User: The target is a bacterial HPt domain-containing protein, possibly just one domain of it, and the binder is a nanobody. Where do they meet?

Target sequence: MNFKESAENLGLEEDEYLELIDLFVEVGKTDLDKLQSGIDDENAEEVAKAAHSLKGASGNLGLMEFFQIAKKIEEKGRNGQLEGTAEATRALKERLKAVAEFSRSA

Starting nanobody: QVQLQESGGGLVQAGGSLRLSCAGSGRISDDDYMAWFRQAPGKEREFVSSIDWSDGSTVYRDSVKGRFTIARDNAANAVYLQMNSLKPEDTAVYYCAAINLASPTGYWGQGTQVTVSS

Structure prediction before any mutation:
């Protein structure tokens, strides 16, 4: 992850970018909880909806590994195919932790 | 573009309560989060709470859960932070923000000082 480069690509100061990342991390935790609940309840519509939110925000912030995983979960949810989504959701949780750690480690 | 103005800060004893208000001029989009951040002297600005402008769903920093409540009033174009059981560690300048993660963009108020004495 290169937050300085990502901020420059968006035309933002690094501090402004980090403020958006802080919100993304906090909202992302809630979206990941919704995603996990959808998987636990076998509710493919909720899986797709939560993954869509994570995909959109991460893509716009240039978090491309996060974006690609969320996109795959969204596609699986839209197709009603939840096999493998629990593992992918765990990967997103680890990526979100990594994003949070980089934003704090300045 | 939206302009934000915070109010309601002040001095309060530990255990007390304050209610912060954030008034917006201009449109707050259905795609926006309204959020409170705070910054203590010598520290980085940190997230406190957010509310999704469209559906009202809320997020809280763990250290304020159960003590702080964010609320919106879409008709008044306003967001509030009810702060109960205040601790000296809550001492900070509190900022209101309108944040769109899709654009992405952020607009910020000027901040209101909250000081909690023990």
């Amino acid at each position: 992850m290169n937050f300085k480069e990502s901020a420059e690509n968006l035309g933002l100061e690094e501090d402004e970018y980090l403020e958006l990342i802080d919100l993304f991390v906090e909202v992302g935790k809630t979206d990941l909880d919704k995603l996990q609940s959808g998987i636990d309840d076998e509710n493919a519509e909720e899986v797709a909806k939560a993954a869509h939110s994570l995909k959109g925000a991460s893509g716009n912030l240039g978090l491309m590994e996060f974006f690609q995983i969320a996109k795959k979960i969204e596609e699986k949810g839209r197709n009603g195919q939840l096999e493998g989504t629990a593992e992918a959701t765990r990967a997103l949780k680890e990526r979100l932790k990594a994003v949070a750690e980089f934003s704090r480690s300045a | 573009q939206v302009q934000l103005q915070e109010s309601g800060g002040g001095l309060v004893q530990a255990g007390g309560s304050l209610r912060l208000s954030c008034a917006g001029s201009g449109r707050i989009s259905d795609d926006d989060y309204m959020a409170w951040f705070r910054q203590a002297p010598g520290k980085e600005r940190e997230f406190v709470s957010s509310i999704d402008w469209s559906d009202g769903s809320t997020v809280y920093r763990d250290s304020v859960k159960g003590r702080f409540t964010i609320a919106r009033d879409n008709a008044a174009n306003a967001v509030y932070l009810q702060m109960n059981s205040l601790k000296p560690e809550d001492t900070a300048v509190y900022y209101c923000a309108a944040i769109n993660l899709a654009s992405p963009t952020g607009y910020w108020g000027q901040g209101t000082q909250v000081t909690v004495s023990s």

Model: The site is mostly helical, with leucines alongside acidic residues. Numbering runs sequentially along each chain, without an antibody scheme. The nanobody uses all three CDR loops and part of its framework: its Arg45 forms a salt bridge with target Glu19, its Trp108 lies against that glutamate, and its Phe47 meets target Leu23 and Glu26. All structures and binding effects here are computed, not measured.

User: What does the replacement P104Q do?

Model: This candidate is predicted to bind far worse than the start. Pro104, in CDR3, rests against target Leu10, Leu20 and Leu61, whereas the glutamine version cannot be placed reliably. A polar amide probably suits those leucines poorly.

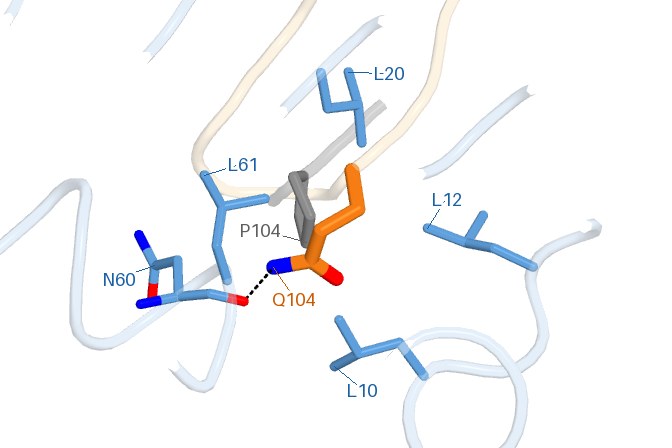
P104Q near target Leu10, Leu20 and Leu61, with the old side chain gray, the new one orange and target residues blue. Throughout, dashed lines are the polar contacts of just the one model drawn; only those that persist from model to model count as bonds in the text.

User: How about L101E?

Model: The calculation strongly disfavors it. Leu101 in CDR3 touches target Leu23 and Ala57, and no dependable arrangement emerges with glutamate. Burying a charge against these nonpolar groups is likely to be costly.

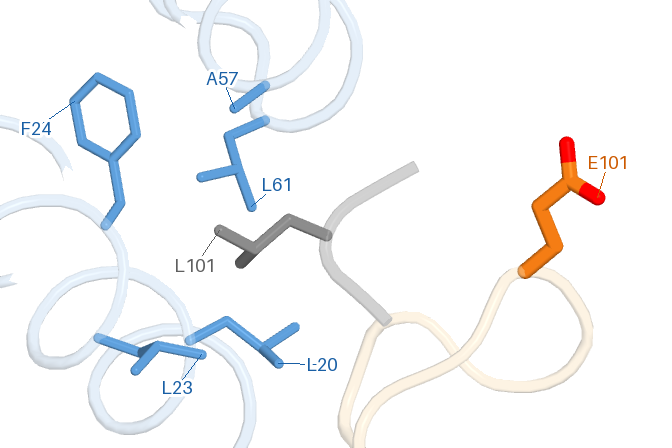
L101E laid onto the earlier pose, with target Leu23, Phe24 and Ala57.

User: What happens with S50R?

Model: It is expected to be a much weaker binder. Ser50 in CDR2 only grazes target Leu23 and Val27. The arginine candidate's position is uncertain, but there may be too little room for a long, charged side chain.

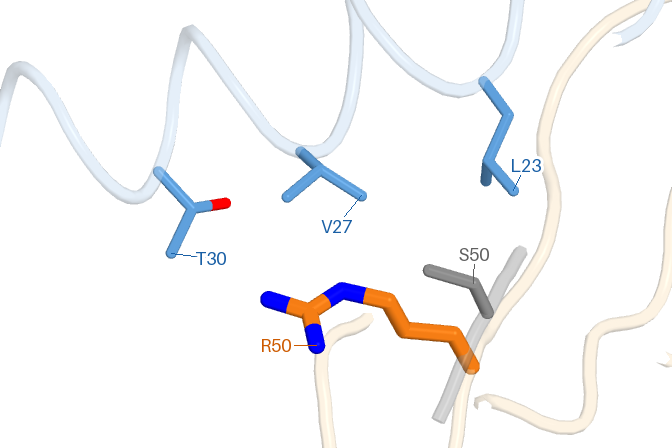
S50R beside target Leu23, Val27 and Thr30.

User: And Y33I?

Model: It is predicted to bind worse. Tyr33 in CDR1 lies against target Leu23 and Val27, while isoleucine yields no trustworthy contacts to compare. Hydrophobicity alone seems insufficient, perhaps because the ring's reach or flat shape matters.

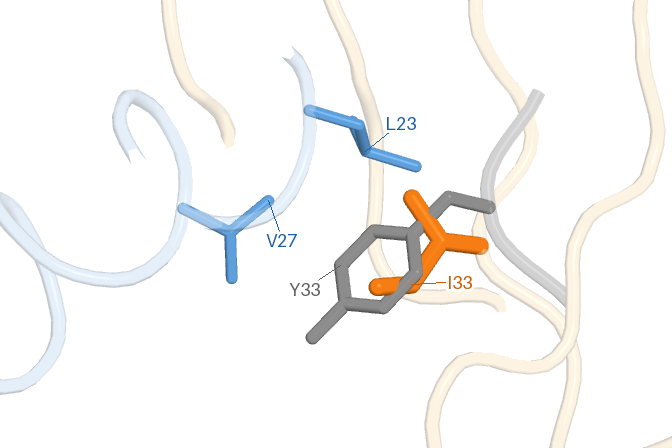
Y33I with target Leu23 and Val27.

User: How does I99W fare?

Model: This one is heavily disfavored. Ile99 in CDR3 sits against target Leu20 and Leu23, and tryptophan leaves the docking unresolved. Its double ring may be too bulky for the space isoleucine fills.

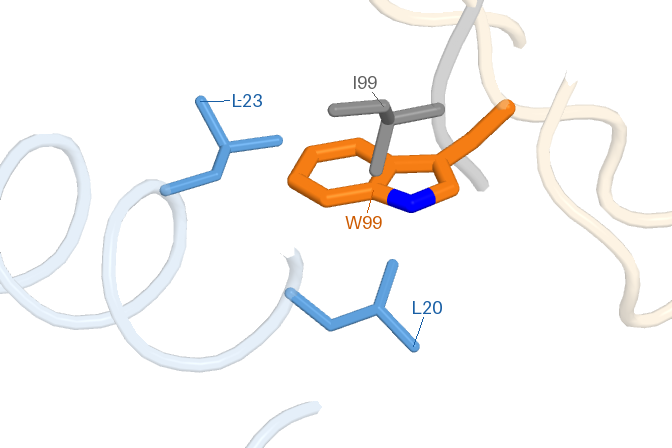
I99W overlaid on the earlier pose, next to target Leu20 and Leu23.

User: What about S50K?

Model: Predicted binding is far worse. Serine's light touch on target Leu23 and Val27 gives way to an uncertain placement. Lysine shares arginine's length and positive charge, so either property could be responsible.

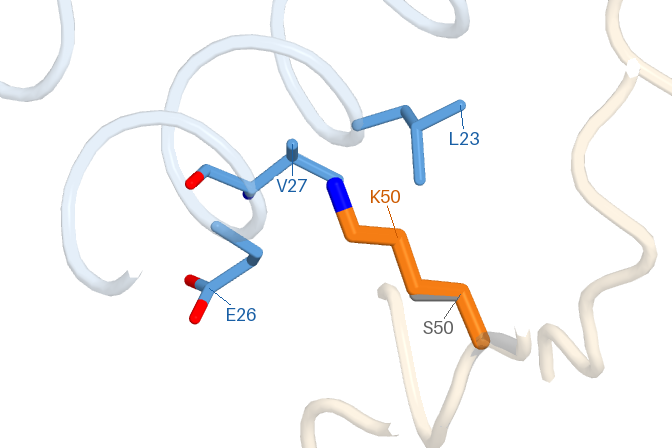
S50K set on the earlier pose, with target Leu23, Glu26 and Val27.

User: What comes of P104E?

Model: A much weaker binder is expected. Proline's contacts with target Leu10, Leu20 and Leu61 have no reliable counterpart in this candidate. A carboxylate there would presumably give up water without finding a compensating partner.

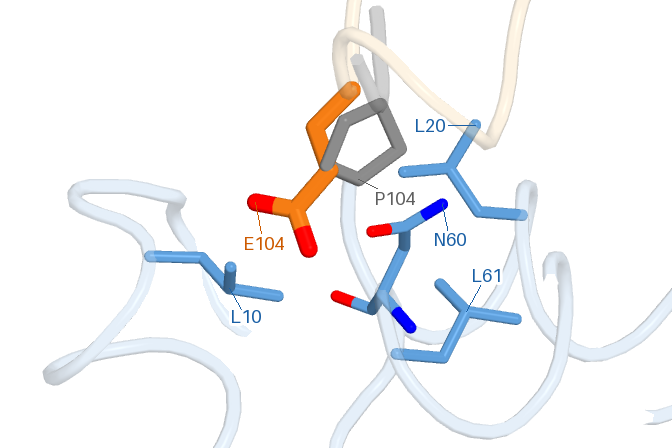
P104E superimposed on the earlier pose, among target Leu10, Leu20 and Leu61.

User: And P104Y?

Model: The calculation disfavors it, though less severely than glutamine or glutamate. Tyrosine could offer a nonpolar face to the three target leucines that proline touches, but it may be too large. The complex is too uncertain to confirm that.

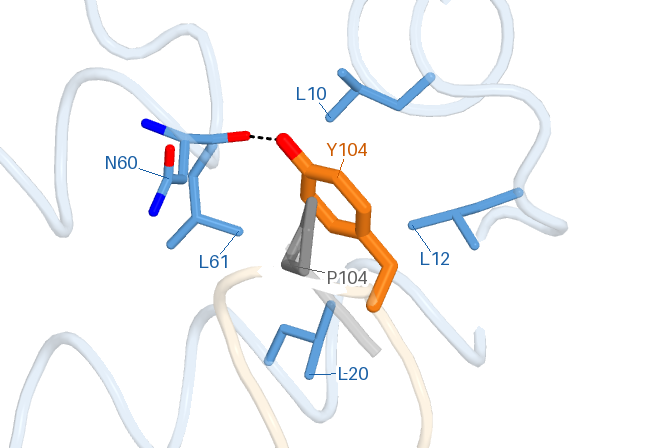
P104Y near target Leu10, Leu12, Leu20 and Leu61.

User: What is the effect of Y33D?

Model: The candidate is predicted to bind far worse. The ring that covers target Leu23 and Val27 is gone, and no clear binding geometry emerges. Aspartate is short and charged, probably a double disadvantage beside this greasy surface.

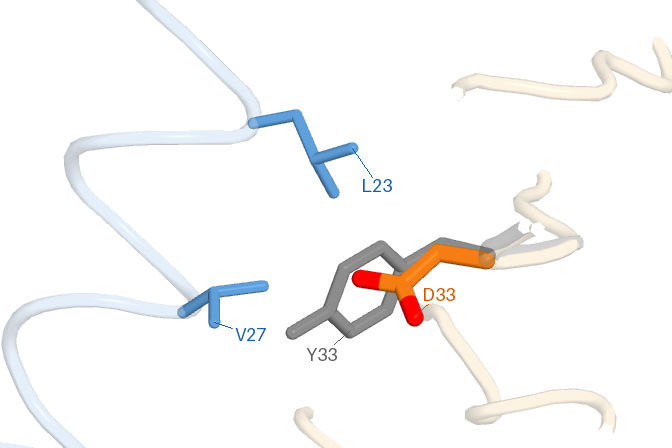
Y33D laid onto the earlier pose, beside target Leu23 and Val27.

User: How does P104G do?

Model: It is expected to be a weaker binder, so the start remains the best design so far. Glycine has no side chain to offer target Leu10, Leu20 and Leu61, and its placement is unreliable. Lost packing or a floppier CDR3 could each contribute.

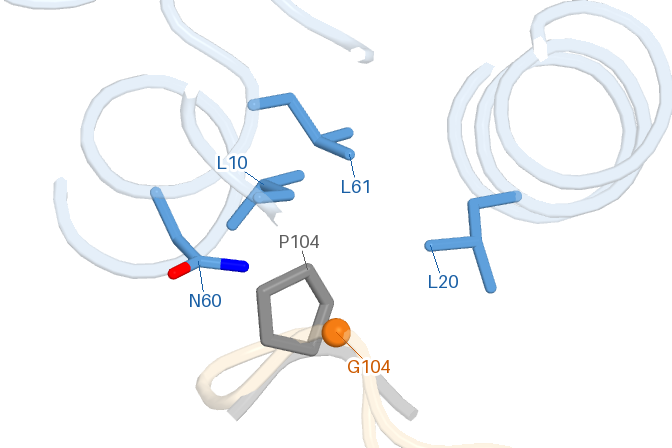
P104G with target Leu10, Leu20, Asn60 and Leu61.

User: What about P104V?

Model: This candidate is predicted to bind better and becomes the best design so far. Valine keeps proline's contacts with target Leu10 and Leu20 and exchanges Leu61 for Asn60. In the nanobody framework, Phe37 now meets target Glu19, while Phe47 gains packing and a backbone hydrogen bond with target Asp22. A compact hydrocarbon apparently suits this spot, and removing proline's backbone constraint may let the nanobody settle differently. P104V is carried forward.

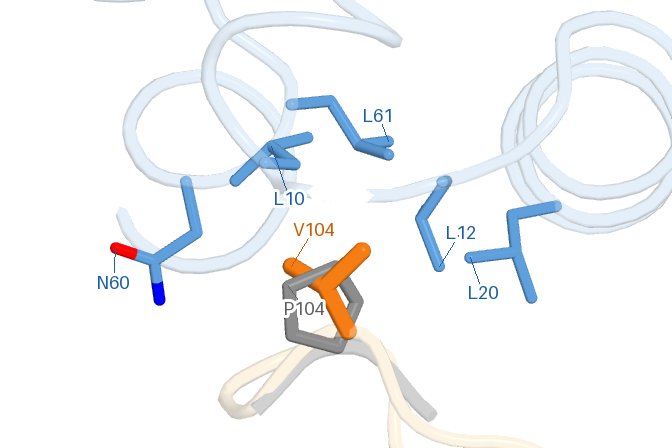
P104V near target Leu10, Leu20, Asn60 and Leu61.

User: On that background, what does Y33K do?

Model: It is disfavored relative to the P104V design. Tyrosine reaches both Leu23 and Val27 of the target, but lysine retains only Val27. Its flexible chain seems an incomplete substitute for a broad ring.

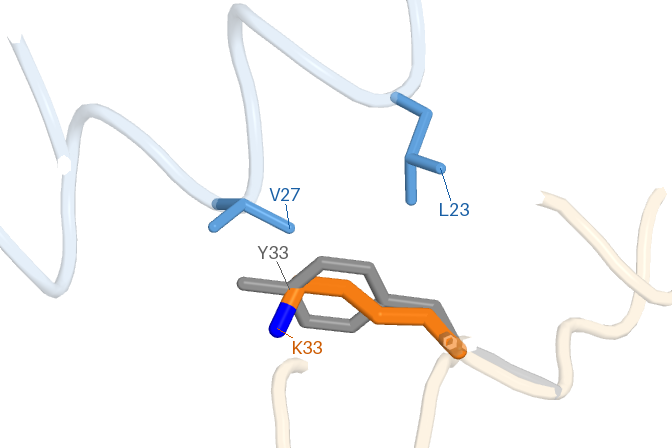
Y33K beside target Leu23 and Val27.

User: And V59I?

Model: The prediction is for worse binding. In this CDR2 position, both valine and isoleucine touch target Glu26 and Val27. However, nanobody Phe47 loses its packing and backbone hydrogen bond with target Asp22, suggesting that one extra carbon disturbs the neighboring fit.

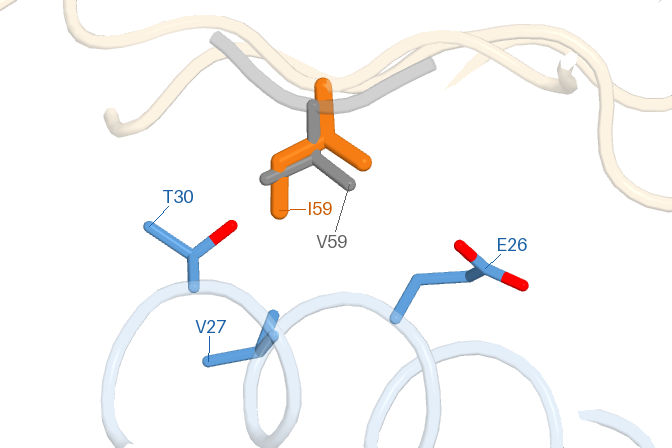
V59I with target Glu26, Val27 and Thr30.

User: What does S50R do with P104V present?

Model: Again it is expected to be a much weaker binder. Where serine brushes target Leu23 and Val27, arginine gives no credible arrangement. The change in CDR3 does not appear to help accommodate it.

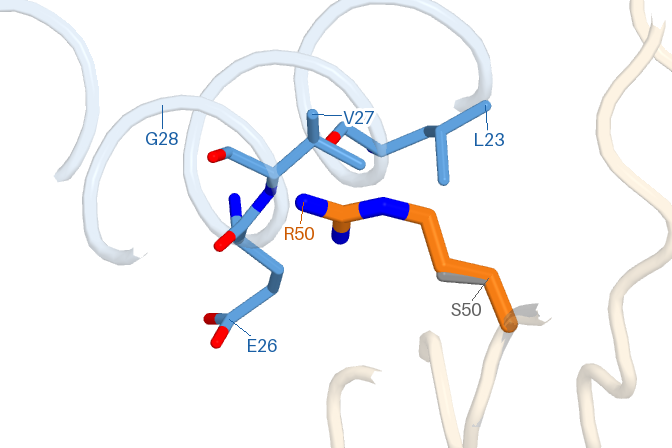
S50R overlaid on the earlier pose, near target Leu23, Glu26 and Val27.

User: How about A102S?

Model: The calculation favors it, and it joins P104V in the best design so far. This CDR3 residue makes a backbone hydrogen bond to target Asn60 both before and after. A small hydroxyl may suit the polar neighbor, but the contacts do not explain the gain.

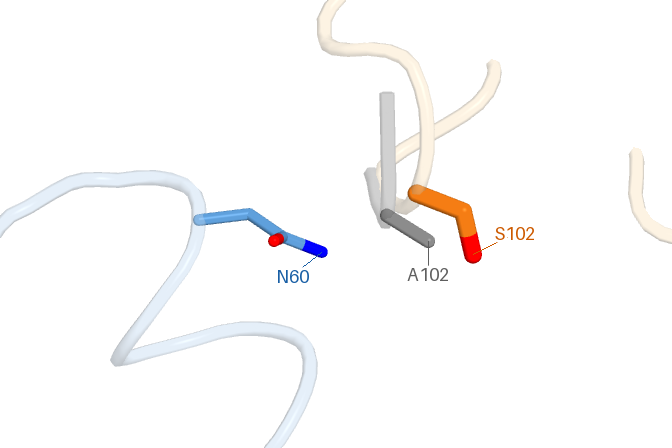
A102S next to target Asn60.

User: What happens with L101Y?

Model: It is predicted to bind far worse than P104V/A102S. Leucine touches target Leu23 and Ala57 and makes a backbone hydrogen bond to Asn60. Tyrosine keeps that bond, lies against target Leu20, Leu23 and Leu61, and hydrogen bonds to the backbone of Leu20 and Phe24. Yet the nanobody shifts, separating its Phe37 from target Glu19 and its Val104 from target Leu20. The larger ring seems to gain local contacts at the expense of the overall fit.

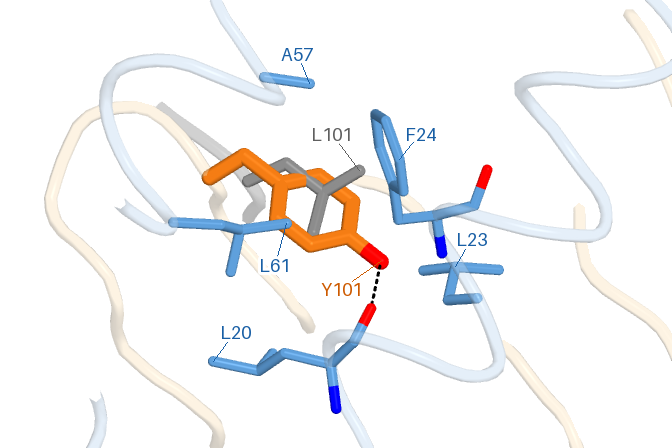
L101Y among target Leu20, Leu23, Phe24, Ala57 and Leu61.

User: And S102D?

Model: A weaker binder is expected, so serine stays. The backbone hydrogen bond to target Asn60 persists, leaving no explanation in the contacts. One possibility is that negative charge is unwelcome near an already acidic target.

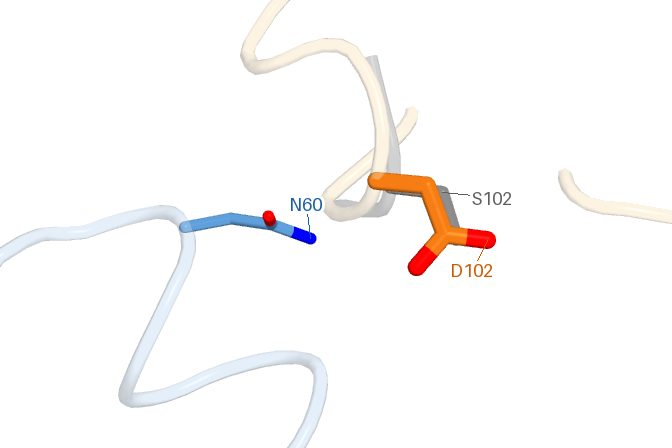
S102D beside target Asn60.

User: How does G106S fare?

Model: It is predicted to bind better, and the replacement is kept. Neither glycine nor serine at this CDR3 position touches the target consistently. Elsewhere, nanobody Leu101 trades target Ala57 for Leu20, while nanobody Val104 loses Leu20. The effect is probably indirect, perhaps because serine narrows the range of shapes the loop can take.

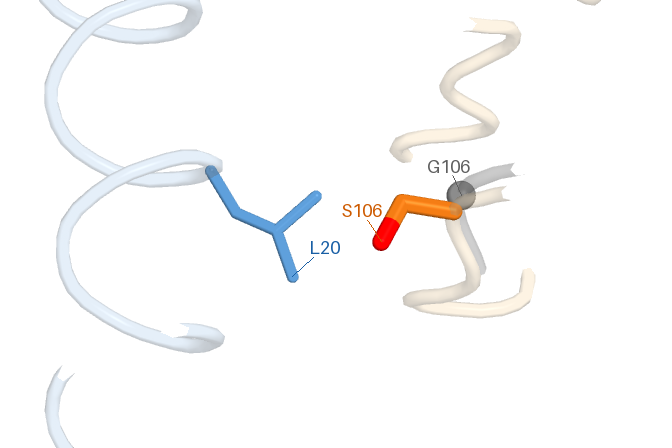
G106S with target Leu20.

User: Which design is best overall?

Model: P104V/A102S/G106S, which is predicted to bind far better than the start, although confidence in its modelled interface is only moderate.

Its sequence is: QVQLQESGGGLVQAGGSLRLSCAGSGRISDDDYMAWFRQAPGKEREFVSSIDWSDGSTVYRDSVKGRFTIARDNAANAVYLQMNSLKPEDTAVYYCAAINLSSVTSYWGQGTQVTVSS

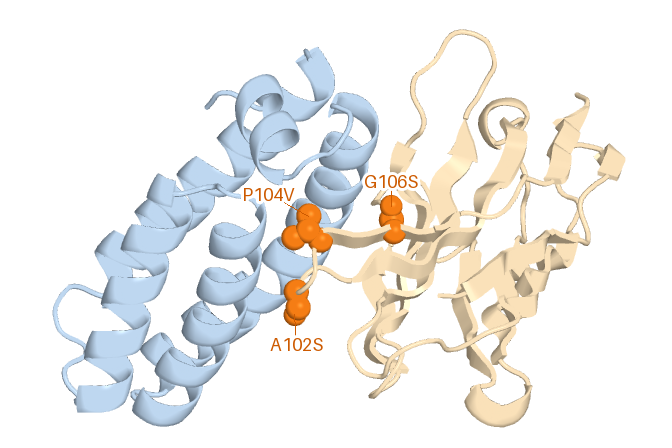
The whole final complex, with the target pale blue, the binder pale orange and side chains that differ from the start as orange spheres.

User: What does this target want from a binder?

Model: The predictions favor nonpolar side chains sized to fit its leucines. Binder Ile99 and Leu101 cover target Leu20 and Leu23, binder Val104 meets target Leu10 and Asn60, and the ring of binder Tyr33 spans target Leu23 and Val27. Binder Val59, against target Glu26 and Val27, is preferred over isoleucine.

Around that core, binder residues 101 and 102 make backbone hydrogen bonds to target Asn60, and small, neutral serine is favored at binder positions 102 and 106. The framework contributes too: Arg45 pairs with target Glu19, Phe37 and Trp108 lie against that glutamate, and Phe47 meets target Leu23 and Glu26. No candidate varies these four, so their importance is inferred from contacts alone.

In the binder, the predictions argue against charge at 33, 50, 101, 102 and 104, large aromatic rings at 99, 101 and 104, isoleucine at 33, and glutamine or glycine at 104. They favor keeping position 50 small, preserving the hydrophobic core and making modest changes in CDR3.